Side-chain changes in a minibinder against ribosomal protein L17

The target is protein L17 of the 50S ribosomal subunit from Candidatus Roizmanbacteria, and the sequence used may be one domain of it. The site combines a loop bearing aromatic side chains, an adjoining helix and a short strand, with several arginines nearby. All structures and binding outcomes here are computational estimates, and none has been measured.

Target sequence: MKHRVAKRKFGYGYDANKMLMRQLCRNFFLEQKVTTTKERAKAMQIAVEKLVSKAKSKTEANKNHILHFFGEVALVDRLFKTVGPAFENINGGYTKMTLLKQRQSDGAMMAQITWAHPLQKKEVKPEIK

Starting binder, a helical protein of 93 residues: DDQDDQDERDDFIELLEQLKTMSEEGIVSFMKANADDGFDAKSFRKALRRLARENPKELRRIFPNPREFIRFLRRMKLSPRSIRELARRFRRQ

Each design applies several changes to the binder together and is compared with the working design, the best so far, which is initially the starting binder.

The first design carries p.Glu8Met, p.Asp11Phe, p.Glu14Phe and p.Glu54Ile, and comes out behind in the prediction. Its placement is uncertain, so no new contacts can be assigned. Binder Asp11 and Glu14, on helix 1, had formed salt bridges with target Arg40 and Arg103 respectively, which phenylalanine cannot do.

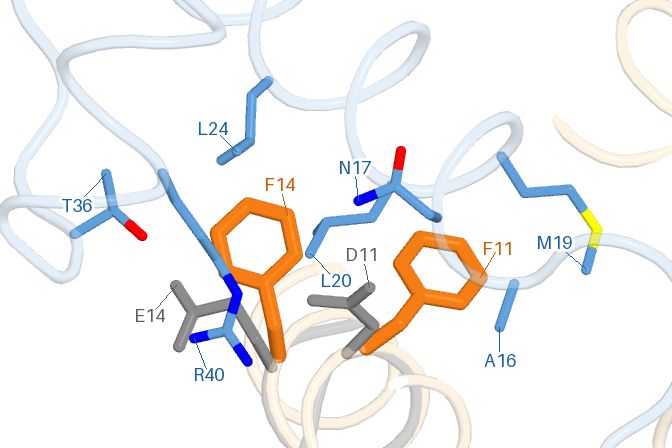
Changes p.Asp11Phe and p.Glu14Phe, overlaid on the earlier pose near target Asn17, Leu20 and Arg40, with old side chains gray, new ones orange and target residues blue. Here and below, any dashes link polar atoms that lie close in one sampled model; the discussion ignores those that don't recur across predictions.

With p.Arg9Ile, p.Glu14Asp, p.Glu54Leu and p.Arg61Lys, the design scores below the starting binder. Binder position 9 stops resting against target Tyr12. The shorter Asp14 pairs with target Arg40 instead of Arg103, suggesting that reach matters as well as charge.

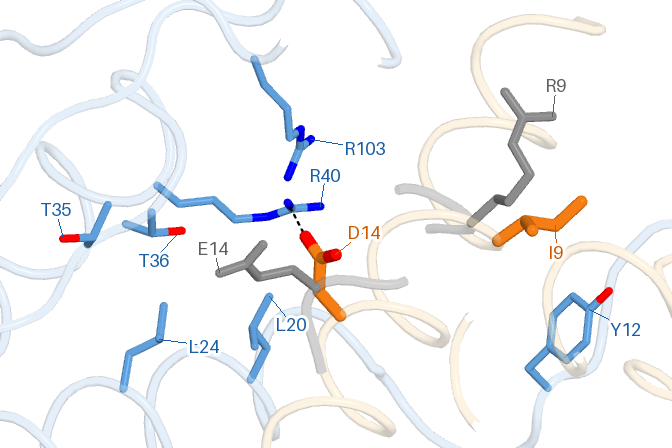
Changes p.Glu14Asp and p.Arg9Ile beside target Tyr12, Arg40 and Arg103.

Combining p.Arg9Val, p.Leu15Asn and p.Arg50Lys is predicted to be harmful. The model finds no reliable arrangement for the complex. Both binder arginines had lain against target Tyr12, and binder Leu15 against target Met19 and Leu20, a hydrophobic surface that probably suits asparagine poorly.

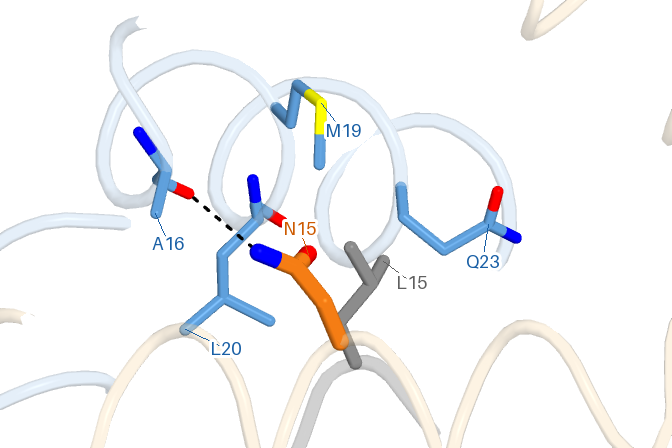
Change p.Leu15Asn near target Met19 and Leu20.

The set p.Glu8Tyr, p.Ser29Asp, p.Asn34Phe and p.Lys46Gln scores far below the starting binder, and its position on the target is unresolved. On binder helix 2, Ser29 had hydrogen-bonded to target Glu72 and Asn34 to target Arg22. Aspartate may repel the glutamate, and a phenylalanine side chain cannot supply the second bond.

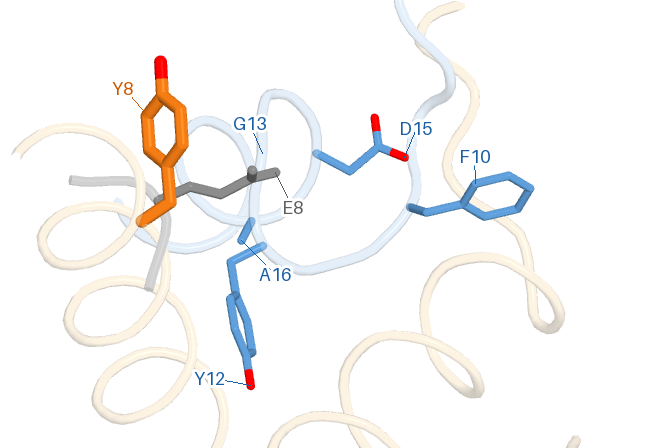
Change p.Glu8Tyr near target Phe10 and Tyr12.

The design with p.Glu8Ser, p.Ser29Arg and p.Lys57Arg comes out far ahead in the prediction. Binder position 8 moves its contact from target Phe10 to Tyr12, while binder Arg57 stays off the interface. Binder Arg29 replaces the hydrogen bond to target Glu72 with a salt bridge, a plausible gain despite the like charge of target Arg26 nearby. The share of each change is unknown, and all three enter the working design.

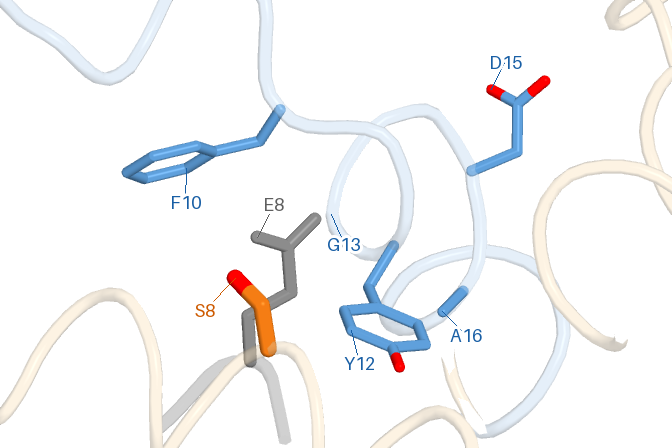
Change p.Glu8Ser beside target Phe10, Tyr12 and Gly13.

Adding p.Phe12Leu, p.Met22Gln, p.Gly26Gln and p.Ile27Leu is predicted to be helpful. Binder Leu12 touches both target Phe10 and Tyr12, where phenylalanine touched only Tyr12. The two new glutamines only graze the target, and binder Leu27 makes no lasting contact. The binder shifts, bringing its Ser8 to hydrogen-bond with the target Tyr12 backbone and its Leu15 and Gln18 against target Gln23 and Leu24 respectively. This closer seating of helix 1 may explain the gain, and all four changes join the working design.

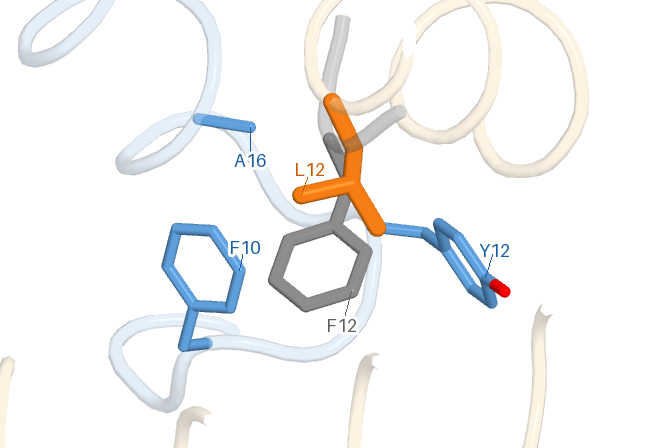
Change p.Phe12Leu beside target Phe10 and Tyr12.

Together, p.Asp5Gln, p.Asp11Leu, p.Leu15Asn and p.Phe39Leu score far below the new working design. No dependable pose emerges. Leucine cannot reproduce the bonds from binder Asp11 to target Asn17 and Arg40, and binder Leu15 and Phe39, which both covered target Met19, are replaced at once.

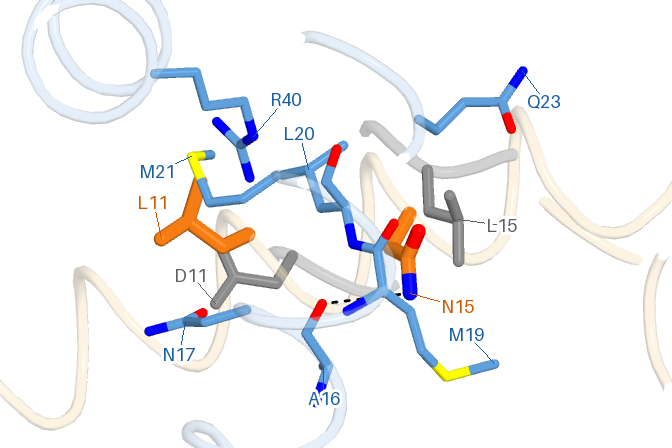
Changes p.Asp11Leu and p.Leu15Asn near target Asn17, Met19, Leu20 and Arg40.

The changes p.Asp7Arg, p.Ser8Glu and p.Ala41Pro are predicted to be harmless, with no clear gain, and are not kept. Binder positions 7 and 41 remain out of contact. Binder Glu8 still touches target Tyr12 but lacks the serine's hydrogen bonds to the backbone of target Tyr12 and Gly13, so those bonds appear dispensable here.

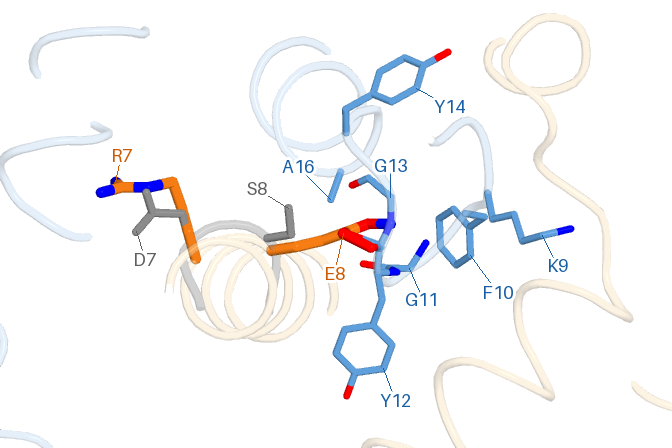
Changes p.Ser8Glu and p.Asp7Arg near target Tyr12 and Gly13.

A design bearing p.Asp4Lys, p.Leu15Asn and p.Ala33Glu comes out far behind in the prediction. Binder Glu33 gains a salt bridge with target Arg26 but sits near the like-charged target Glu72. Binder Asn15 keeps target Leu20 and loses Met19 and Gln23. Every design containing Asn15 falls behind, which points to a need for hydrophobic packing there, although the change is never tested alone.

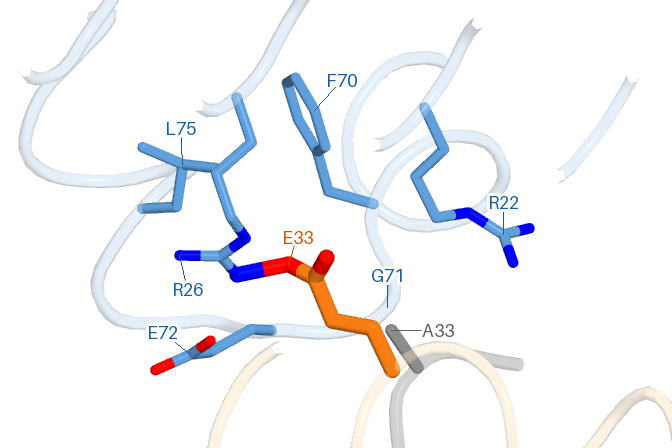
Change p.Ala33Glu among target Arg22, Arg26 and Glu72.

Introducing p.Glu14Gln, p.Leu51Asn and p.Glu54Gln is predicted to be very harmful. Binder Gln14 hydrogen-bonds to target Thr36 and Thr37 but, being neutral, forfeits the salt bridge with target Arg103. On binder helix 3, position 51 loses its backbone hydrogen bond to target Tyr12, and binder Ser8 and Arg9 also leave that tyrosine. Either set of losses could contribute.

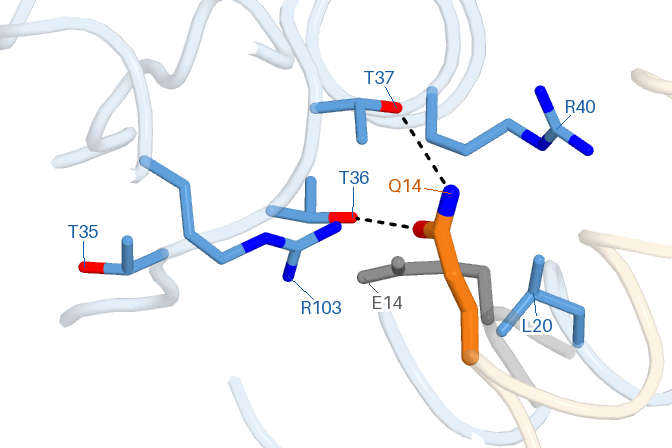
Change p.Glu14Gln near target Thr36, Thr37 and Arg103.

The combination of p.Glu17Tyr, p.Gln22Asn, p.Ala33Asp and p.Leu51Trp scores below the working design. Each new residue makes a contact: binder Tyr17 with target Arg103, Asn22 with target Gln23, Asp33 with target Arg26 and Trp51 with target Tyr12. However, the backbone hydrogen bonds from binder positions 10, 33 and 51 to target Arg40, Arg22 and Tyr12 disappear, which may outweigh the additions.

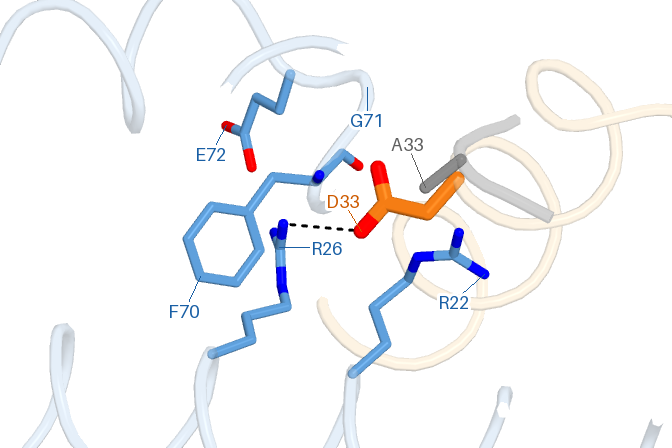
Change p.Ala33Asp near target Arg22, Arg26 and Glu72.

With p.Gln18Val, p.Gln26Met, p.Asn34Lys and p.Phe39Trp, the design comes out far behind in the prediction. Binder Gln18 had hydrogen-bonded to target Asn27 and the Thr35 backbone, whereas the short, nonpolar valine only brushes the surface. Binder Lys34 gives up target Met19 and Arg22, perhaps repelled by the arginine. The binder shifts, and new packing by its Met26 and Trp39 evidently does not compensate.

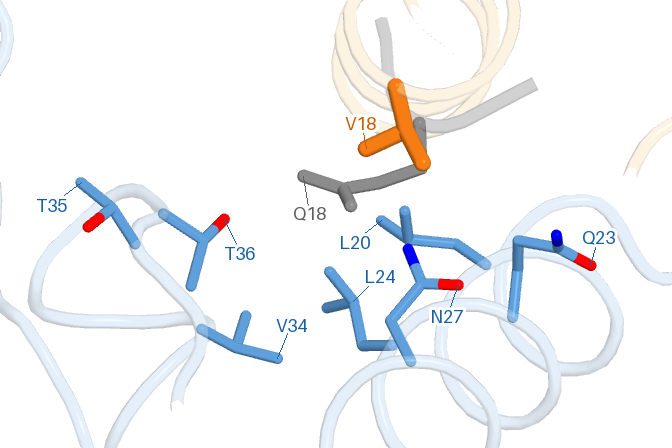
Change p.Gln18Val near target Leu24, Asn27 and Thr35.

The changes p.Ser8Phe, p.Leu12Tyr, p.Gln26Trp and p.Ala33Val are predicted to be strongly harmful. Binder Trp26 and Val33 add packing, including against target Glu72 and Phe70 respectively. Binder Phe8 and Tyr12, however, meet target Tyr14 and no longer touch target Tyr12 as the pose moves. The added bulk may displace helix 1 from the aromatic loop.

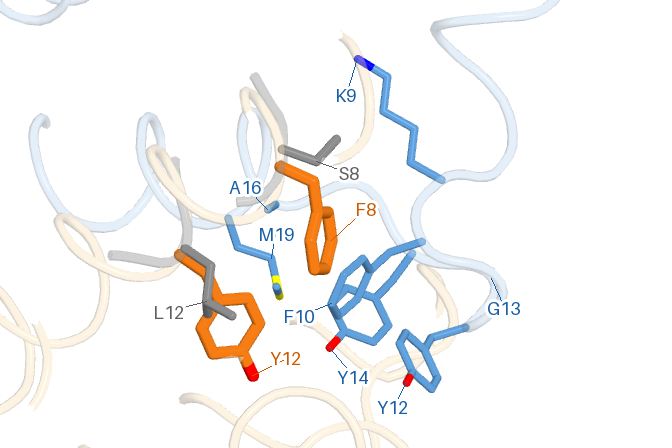
Changes p.Ser8Phe and p.Leu12Tyr near target Phe10, Tyr12 and Tyr14.

A design with p.Arg9Lys, p.Phe30Ala and p.Arg50Asn scores below the working design. Binder Asn50 still lies against target Tyr12, but binder Lys9 hardly reaches it, perhaps because lysine lacks arginine's flat group for resting on a ring. Binder Phe30 made only marginal contact, so any cost of removing it is not explained by the interface.

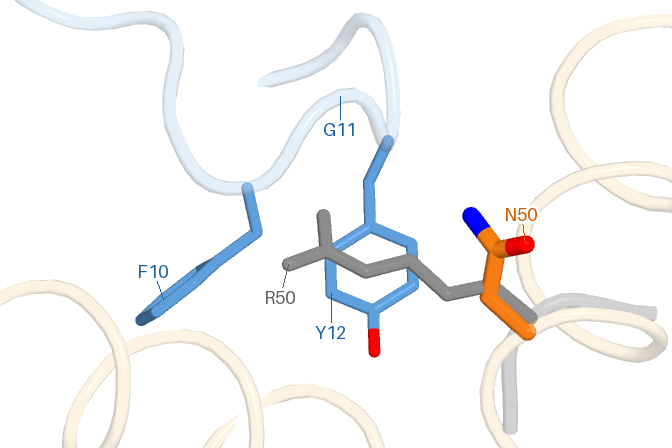
Change p.Arg50Asn near target Phe10 and Tyr12.

The set p.Ser8Glu, p.Arg9Gln, p.Gln22Met and p.Ser43Gly comes out far behind in the prediction. Binder Met22 packs against target Gln23, but binder Gln9 leaves target Tyr12 and binder Gly43 leaves target Phe10. The pose shifts, and binder Gln18 loses its bond to target Thr35. Since Glu8 was tolerated earlier, the other changes are likelier causes, including a glycine that may loosen helix 3.

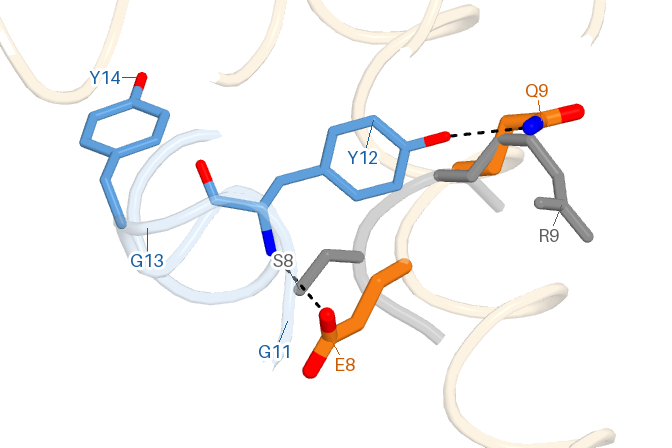
Changes p.Ser8Glu and p.Arg9Gln near target Tyr12 and Gly13.

Applying p.Asp4Leu, p.Asp10Tyr, p.Ser43Gln and p.Arg61Glu gives a design that scores about level with the working design and is not adopted. Binder position 61 touches target Ser105 with either charge. Contacts from binder Leu4 to target Arg8 and from binder Gln43 to target Tyr14 may offset reduced packing on target Phe10 and the lost bond from binder position 10 to target Arg40.

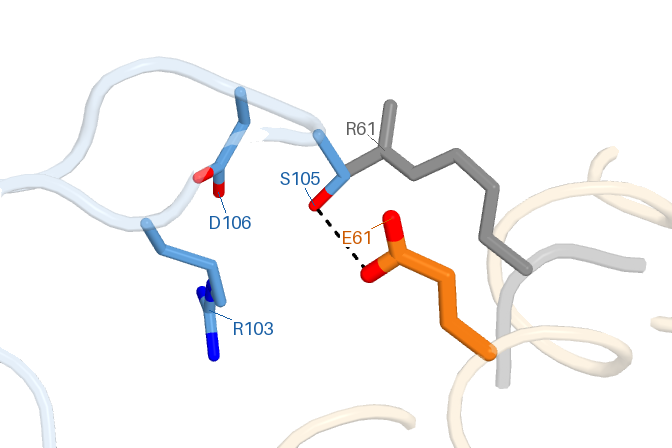
Change p.Arg61Glu near target Arg103, Ser105 and Asp106.

In combination, p.Asp5Pro, p.Glu14Ala, p.Leu15Phe and p.Ser43Arg are predicted to be very harmful. Binder Phe15 keeps the same partners as leucine, but binder Ala14 cannot bond to target Thr36 or Arg103. The pose moves, and binder position 43 leaves target Phe10. The loss of the Arg103 salt bridge is again a plausible contributor.

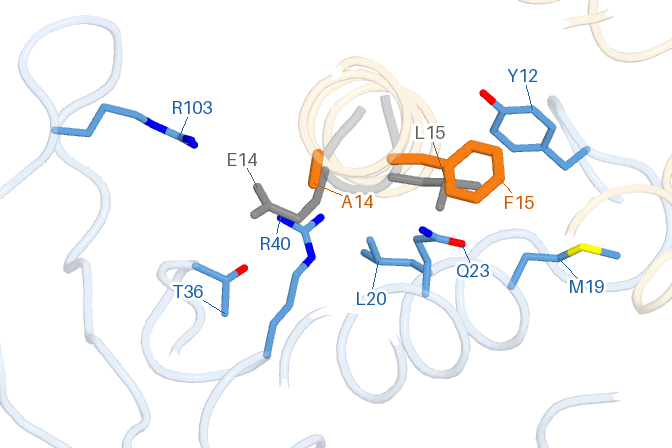
Changes p.Leu15Phe and p.Glu14Ala near target Met19, Leu20, Thr36 and Arg103.

The design with p.Asp2Ser, p.Asp11Lys, p.Phe44Gly and p.Arg61Tyr comes out behind in the prediction. Binder Lys11 retains the packing and the hydrogen bond to target Asn17, but its positive charge rules out the salt bridge with target Arg40. Binder Gly44 loses target Phe10 and may also weaken helix 3.

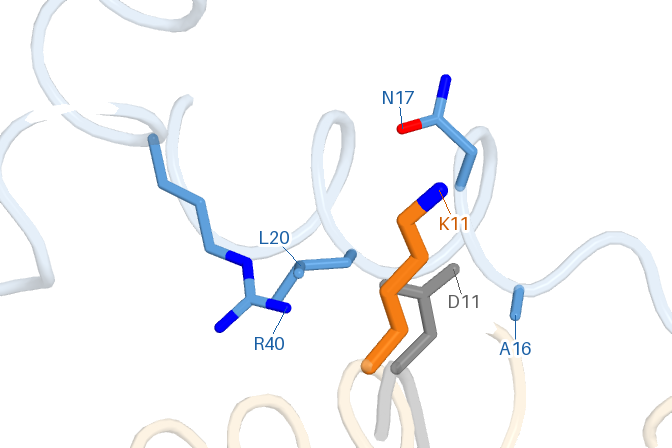
Change p.Asp11Lys near target Asn17, Leu20 and Arg40.

The best design overall carries p.Glu8Ser, p.Phe12Leu, p.Met22Gln, p.Gly26Gln, p.Ile27Leu, p.Ser29Arg and p.Lys57Arg. It scores far above the starting binder, and its interface is predicted with confidence.

Final sequence: DDQDDQDSRDDLIELLEQLKTQSEEQLVRFMKANADDGFDAKSFRKALRRLARENPRELRRIFPNPREFIRFLRRMKLSPRSIRELARRFRRQ

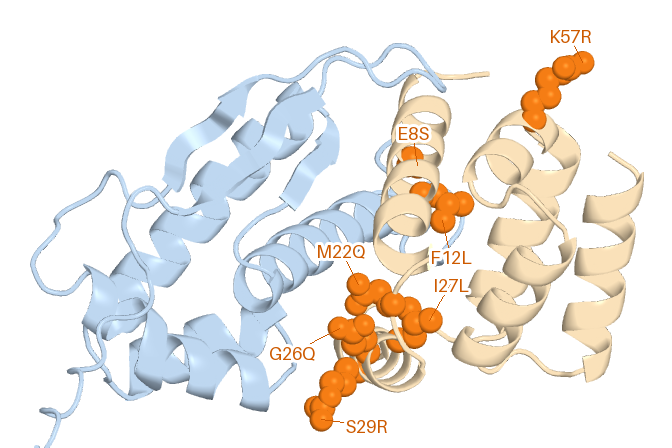
The final complex, with the target pale blue, the binder pale orange and side chains that differ from the start shown as orange spheres.

Although no change is tested in isolation, the predictions favor an interface carried by binder helix 1. They favor acids at binder positions 11 and 14 facing target Arg40 and Arg103, with glutamate's reach at 14, leucine at 15 over target Met19 and Leu20, and glutamine at 18 bonding to target Asn27 and Thr35. Binder Arg9 and Leu12 suit the aromatic loop of target Phe10 and Tyr12, supported by binder Phe39, Phe44 and Leu51. On helix 2, they favor arginine at 29 opposite target Glu72, with a small residue at 33 and asparagine at 34 beside target Arg22. They disfavor removing either helix 1 acid, asparagine at 15, aromatic bulk at 8, glycine in helix 3, and extra packing gained at the expense of established polar contacts.